Side-chain preferences of a minibinder against tRNA-specific adenosine deaminase

A tyrosine projects from a strand of tRNA-specific adenosine deaminase, among other aromatic side chains and within a rim of charged ones. A helical minibinder of 94 residues is modelled over this site. The structures and outcomes described here are computed rather than measured, each effect coming from a comparison of predicted interfaces.

Target sequence: MIHSNHFMQYAINEARKAFDTAEVPVGAVIVCGEQIITKVHNLSISDMDITAHAEILALREASHKLQTRYLTECDLYVTLEPCAMCAYAISLARIRRLYFGAYDPKTGGVDHGPCIFAHSSTHHKPEYYGGIEERRCSKLLKDFFINKR

Starting binder sequence: QEEVRRLLERYYRYLARYFSPEDLRLFYRNVGEHMSLEQAREIVRFIEEMIERYPGKFQDRRLGRRFLRHAIYHIRNGERDLDDAEEFLRYQIQ

The tyrosine is the target's Tyr129, and at the start it is covered by Leu26 from the binder's second helix and by Ile72 and Tyr73 from its fourth. The fourth helix also reaches the target loop bearing Asp111, while the fifth lies against the target's Glu134 and Arg135. Each variant is built on the best design so far, the incumbent, and compared with it.

The first variant, His70Lys/Tyr73Trp, is predicted to bind far worse than the starting design. In the binder's fourth helix, His70 only grazes the target's Gly130, Gly131 and Ile132, whereas Tyr73 rests against its Tyr99, Tyr129 and Ile132. The variant cannot be placed reliably on the target, so its contacts are unknown. A larger ring or a new charge may fit poorly here, but the effects cannot be separated.

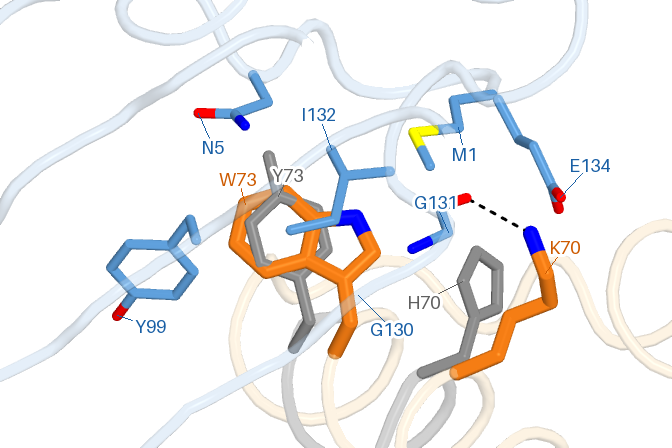
Tyr73Trp and His70Lys near the target's Tyr99, Gly130, Gly131 and Ile132, with old side chains in gray, new ones in orange and target residues in blue. Each close-up shows one of several predicted models, with close polar atoms joined by dashes; the text counts only contacts that most of the models share.

Arg69Val/Tyr73Phe is also expected to hurt greatly. The binder's Arg69 lies along the target's Tyr128 and hydrogen-bonds to its backbone, a bond that a valine side chain cannot supply. Phenylalanine keeps the ring at binder position 73 but lacks the hydroxyl. Again no trustworthy arrangement of the complex emerges, and the starting design remains the incumbent.

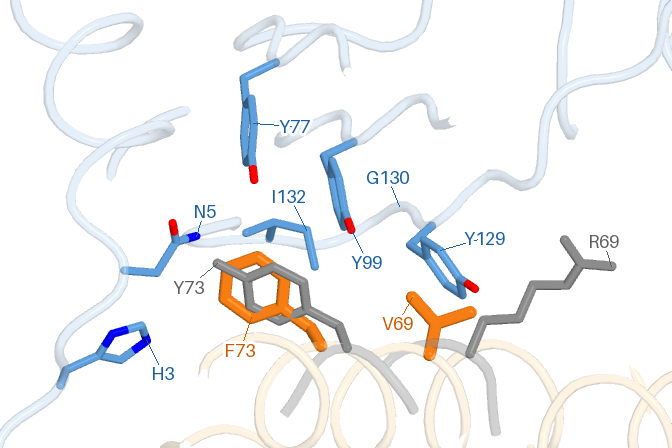
Tyr73Phe and Arg69Val, with the target's Tyr99, Tyr129, Gly130 and Ile132.

With Asn30His/Arg66Met, predicted affinity increases. Asn30, in the binder's second helix, scarcely reaches the target's Tyr129, but histidine hydrogen-bonds to both that residue and Glu127. In the fourth helix, Arg66 gives up a salt bridge to the target's Asp111 and a hydrogen bond to His112; methionine instead packs against both and keeps the contact with Tyr103. Nearby, the binder's Arg65 and His70 gain hydrogen bonds to the target backbone at Asp111 and Gly130, respectively, although some packing is lost elsewhere. The longer reach of histidine and the flexible, uncharged methionine may each contribute. Both swaps are carried forward.

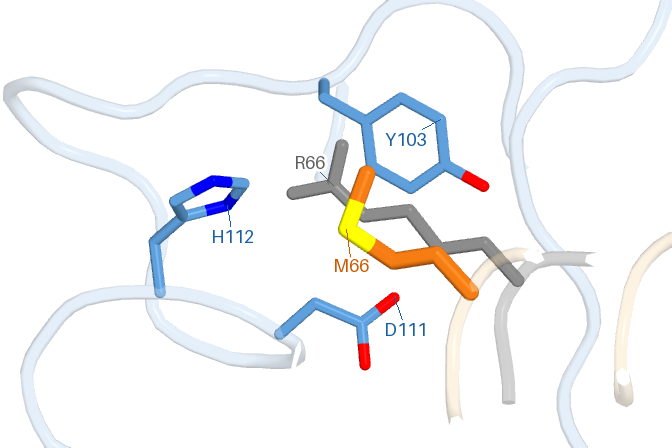
Arg66Met beside the target's Tyr103, Asp111 and His112.

Arg76Met/Gln92His is predicted to be beneficial as well. In the incumbent, Arg76 of the fourth helix forms a salt bridge with the target's Glu127 and a hydrogen bond with Tyr99, but it also sits close to the positive charge of Arg97. Methionine surrenders those polar bonds while still lying against Arg97 and Tyr129, which suggests that relief of repulsion may outweigh their loss. In the binder's fifth helix, His92 retains the glutamine's contact with the target's Tyr103 and its hydrogen bond to Glu134, and adds packing against that glutamate. The binder's Leu26 also regains its contact with the target's Tyr129. Neither swap can be credited alone, and both enter the incumbent.

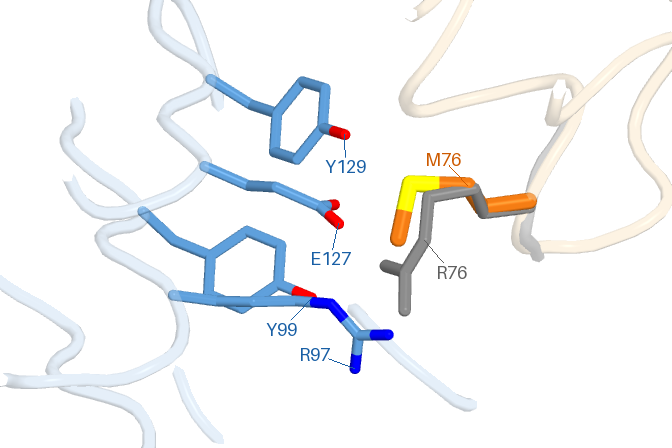
Arg76Met among the target's Arg97, Tyr99, Glu127 and Tyr129.

Predicted affinity decreases sharply with Arg65Met/Tyr73Arg. The binder's Arg65 holds the target's Asp111 through a salt bridge and a backbone hydrogen bond, whereas methionine finds no lasting partner. Arginine at binder position 73 still meets the target's Tyr129 and Ile132, but loses the tyrosine's contacts with Ser4 and Tyr99. Separate stretches of the fourth helix thus give up contacts together, and the variant is set aside.

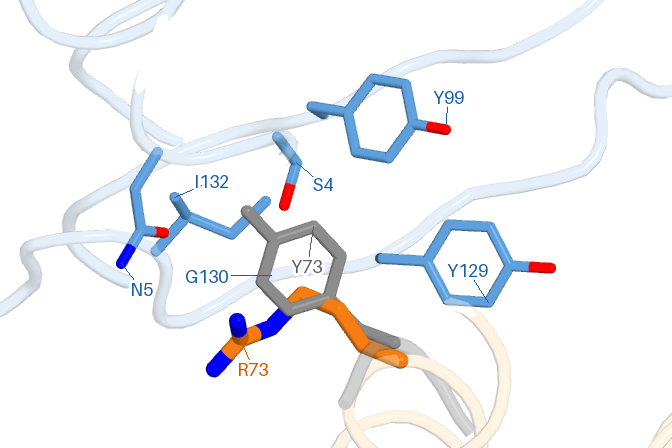
Tyr73Arg, with the target's Ser4, Tyr99, Tyr129 and Ile132.

Tyr73Ile/His92Asn is predicted to be strongly deleterious. Isoleucine preserves contact with the target's Tyr99, Tyr129 and Ile132 but not Ser4, while asparagine keeps the hydrogen bond to Glu134 without packing against it or Tyr103. The binder's Arg62, Arg65 and His70 also lose their hydrogen bonds to the target backbone. One reading is that the rings at binder positions 73 and 92 help to seat the whole interface in a way that these smaller side chains do not. Neither swap is kept.

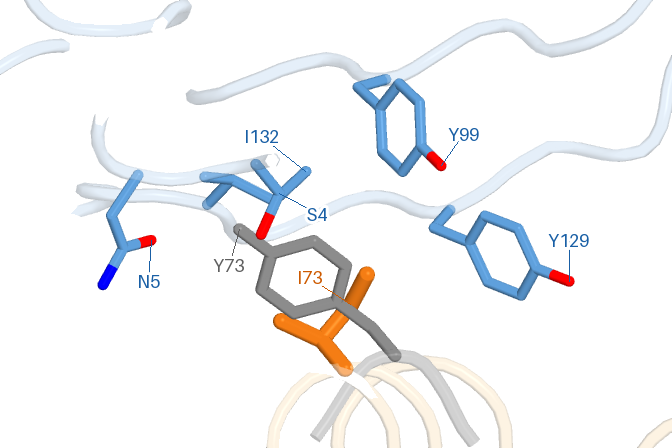
Tyr73Ile near the target's Ser4, Tyr99, Tyr129 and Ile132.

The variant Met66Gln/Tyr91Phe is predicted to bind much worse. Glutamine stays against the target's Tyr103 but loses the methionine's contact with Asp111. In the binder's fifth helix, Tyr91 lies across the target's Glu134 and Arg135, whereas phenylalanine merely brushes Lys142. The hydroxyl may suit the ring to this charged surface, though the accompanying swap prevents a firm assignment. The incumbent stands.

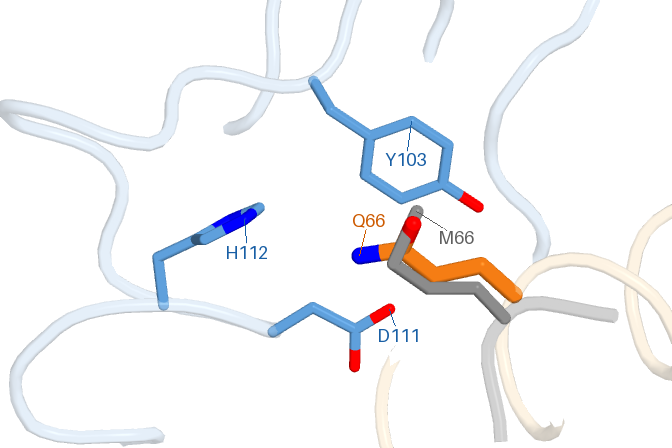
Met66Gln beside the target's Tyr103, Asp111 and His112.

Leu26Asn/Glu79Gln is expected to hurt. The binder's Leu26 covers the target's Glu127 and Tyr129, and asparagine exchanges that packing for a hydrogen bond to Tyr129. Glu79, in a binder loop, has no stable partner on the target, and glutamine makes only glancing contact with Asn5. The new hydrogen bond probably fails to repay the lost nonpolar cover, and the variant is dropped.

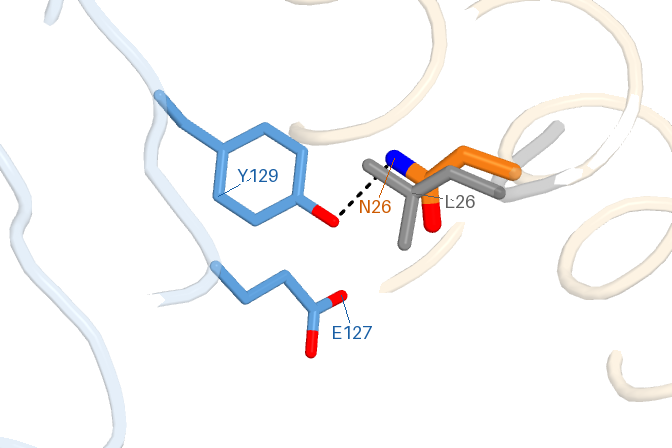
Leu26Asn, with the target's Glu127 and Tyr129.

Arg65Met/Glu87Gln brings a large decrease in predicted affinity. Methionine again leaves the target's Asp111 without the bonds that the binder's Arg65 provides. In the fifth helix, Glu87 loses its salt bridge to the target's Arg135, which glutamine hardly touches. Both variants containing Arg65Met fare badly, which points toward the arginine without isolating it. The incumbent is unchanged.

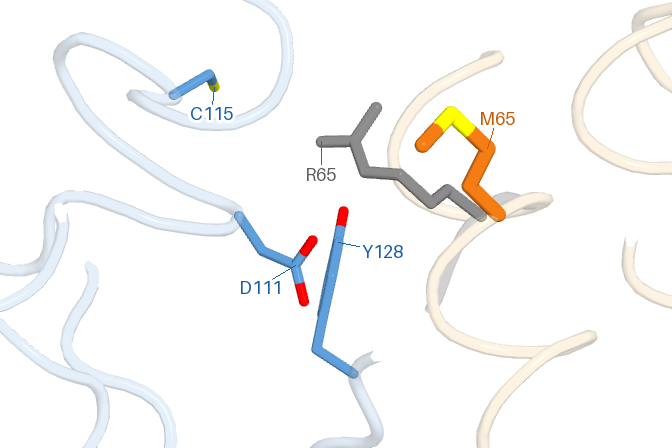
Arg65Met near the target's Asp111, Cys115 and Tyr128.

Met66Lys/Tyr91Arg is predicted to be deleterious. Lysine packs against the target's Tyr103 and hydrogen-bonds to His112, but no longer contacts Asp111. Arginine at binder position 91 gains a salt bridge to the target's Glu134 while pressing its charge close to Arg135. Because these target neighbours carry opposite charges, attraction to one may be offset by repulsion from the other. Neither swap is retained.

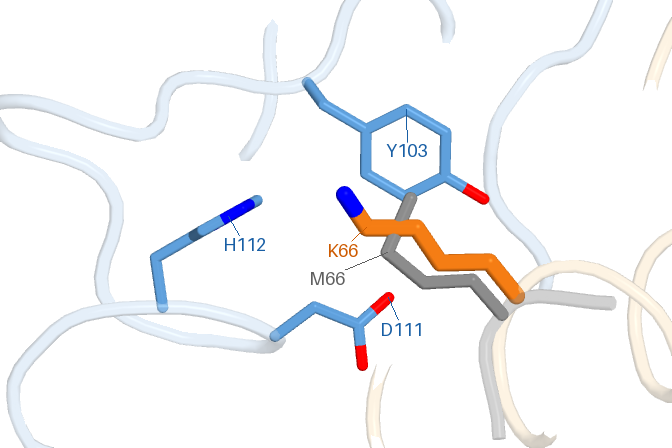
Met66Lys beside the target's Tyr103, Asp111 and His112.

His70Tyr/Asn77Gln is predicted to bind better. Near the end of the binder's fourth helix, Asn77 already hydrogen-bonds to the target's Ser4. Glutamine, longer by a methylene group, keeps that bond, adds a bond to the serine's backbone and packs against it. Tyrosine at binder position 70 stays against the target's Gly131 but gives up the histidine's hydrogen bond to the Gly130 backbone, so that bond appears dispensable. The closer engagement of Ser4 is a plausible source of the gain, although the swaps are only seen together. Both are carried forward.

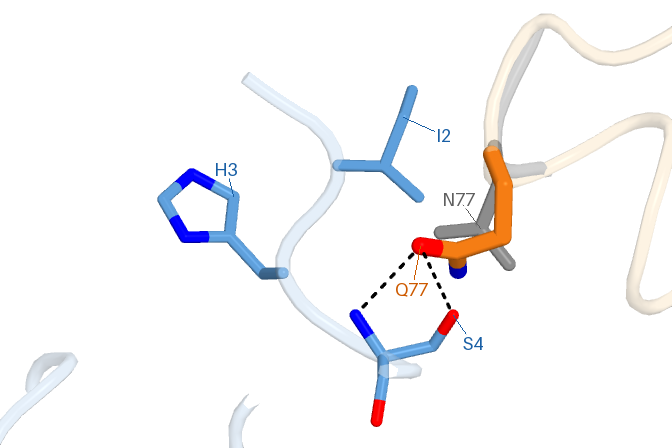
Asn77Gln, with the target's Ile2, His3 and Ser4.

Met35Leu/Glu86Gln is predicted to be neutral. Binder position 35 lies in a loop and position 86 in the fifth helix, and neither makes sustained contact with the target before or after the swaps. A salt bridge between the binder's Glu22 and the target's Lys125 disappears at no evident cost. The incumbent is retained.

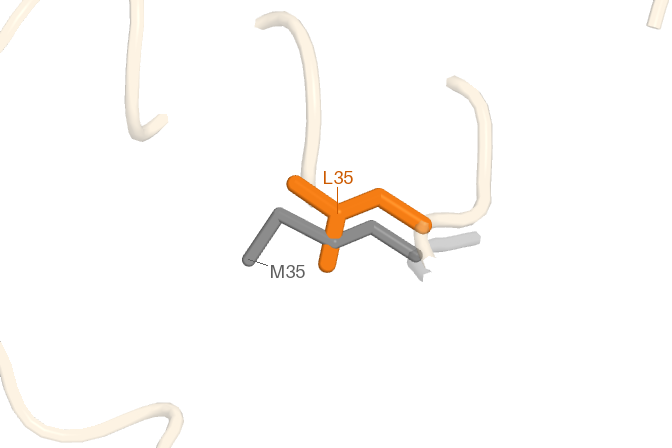
Met35Leu, with no target residue close enough to be drawn.

Predicted affinity is about the same with Ile72Thr/Glu87Asp. Threonine, branched like isoleucine, maintains the contact with the target's Tyr129. The shorter aspartate barely reaches the target's Arg135, and the salt bridge is lost. This tolerance suggests that the bridge is of modest importance, and that the earlier result for Arg65Met/Glu87Gln owes more to the missing arginine. The swaps are not adopted.

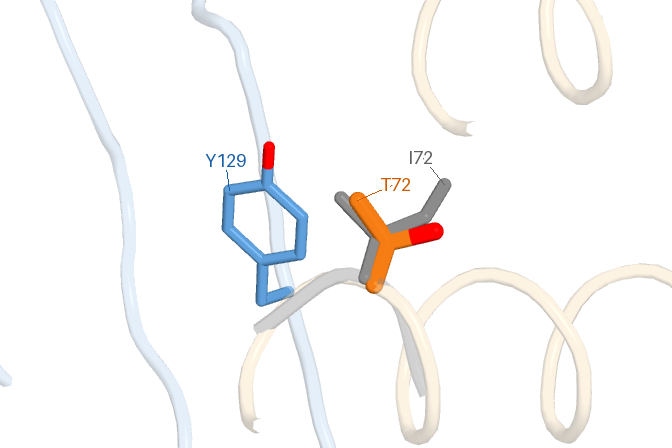
Ile72Thr against the target's Tyr129.

Gln1Gly/Glu86Gln is expected neither to help nor to hurt. The binder's first residue and position 86 have no persistent contact with the target in either form, which is consistent with the lack of effect. The incumbent stays.

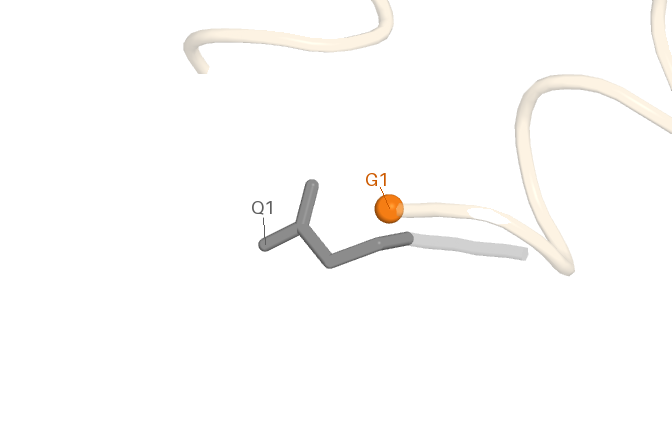
Gln1Gly, with no target residue within drawing distance.

Gln59Ala/Ala71Val leaves predicted affinity essentially unchanged. Binder position 59 is in a loop, and position 71, though flanked by interface residues in the fourth helix, does not itself engage the target. Neither new side chain establishes a contact, and neither is kept.

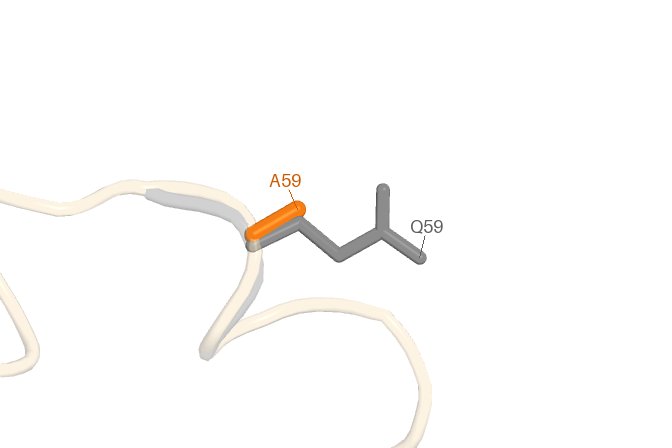
Gln59Ala, with no target residue near enough to appear.

The best design overall is therefore the incumbent that combines Asn30His/Arg66Met, Arg76Met/Gln92His and His70Tyr/Asn77Gln. It is predicted to bind far better than the starting design, and its interface is modelled with confidence.

Final binder sequence: QEEVRRLLERYYRYLARYFSPEDLRLFYRHVGEHMSLEQAREIVRFIEEMIERYPGKFQDRRLGRMFLRYAIYHIMQGERDLDDAEEFLRYHIQ

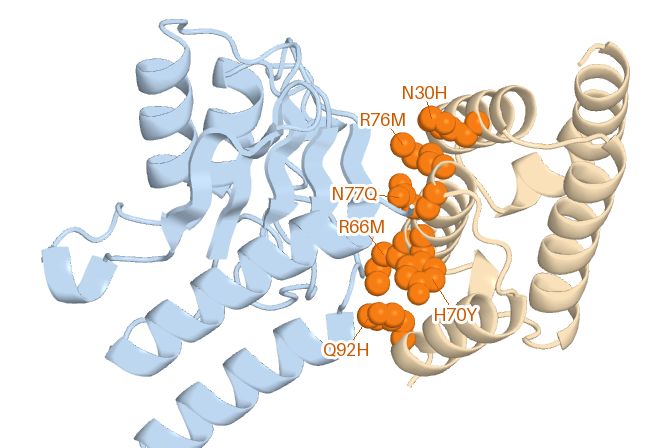
The whole final complex, with the target in pale blue, the binder in pale orange and the side chains that differ from the start as orange spheres.

The predictions favor a binder whose fourth helix covers the target's Tyr129 and its neighbours, supported by the second and fifth helices. At the centre, they favor tyrosine at binder position 73, where it spans the target's Tyr99, Tyr129 and Ile132 and hydrogen-bonds to Ser4. Every variant replacing it fares far worse, although each carries a second swap. Around it, the preferred binder residues are a nonpolar leucine at 26, a hydrogen-bonding histidine at 30 and an uncharged methionine at 76, next to the target's Arg97.

Further out, the favored binder keeps arginine at 65 for the target's Asp111 and at 69 for the backbone of Tyr128. It uses methionine at 66 and tyrosine at 70 for packing, glutamine at 77 to reach the target's Ser4, and polar rings at 91 and 92, tyrosine and histidine, against the target's Glu134. As far as paired swaps allow a conclusion, the predictions argue against removing those arginines, trading packed side chains for smaller polar ones, or placing positive charge beside the target's Arg97 or Arg135. Swaps at positions that stay clear of the target are expected to change little.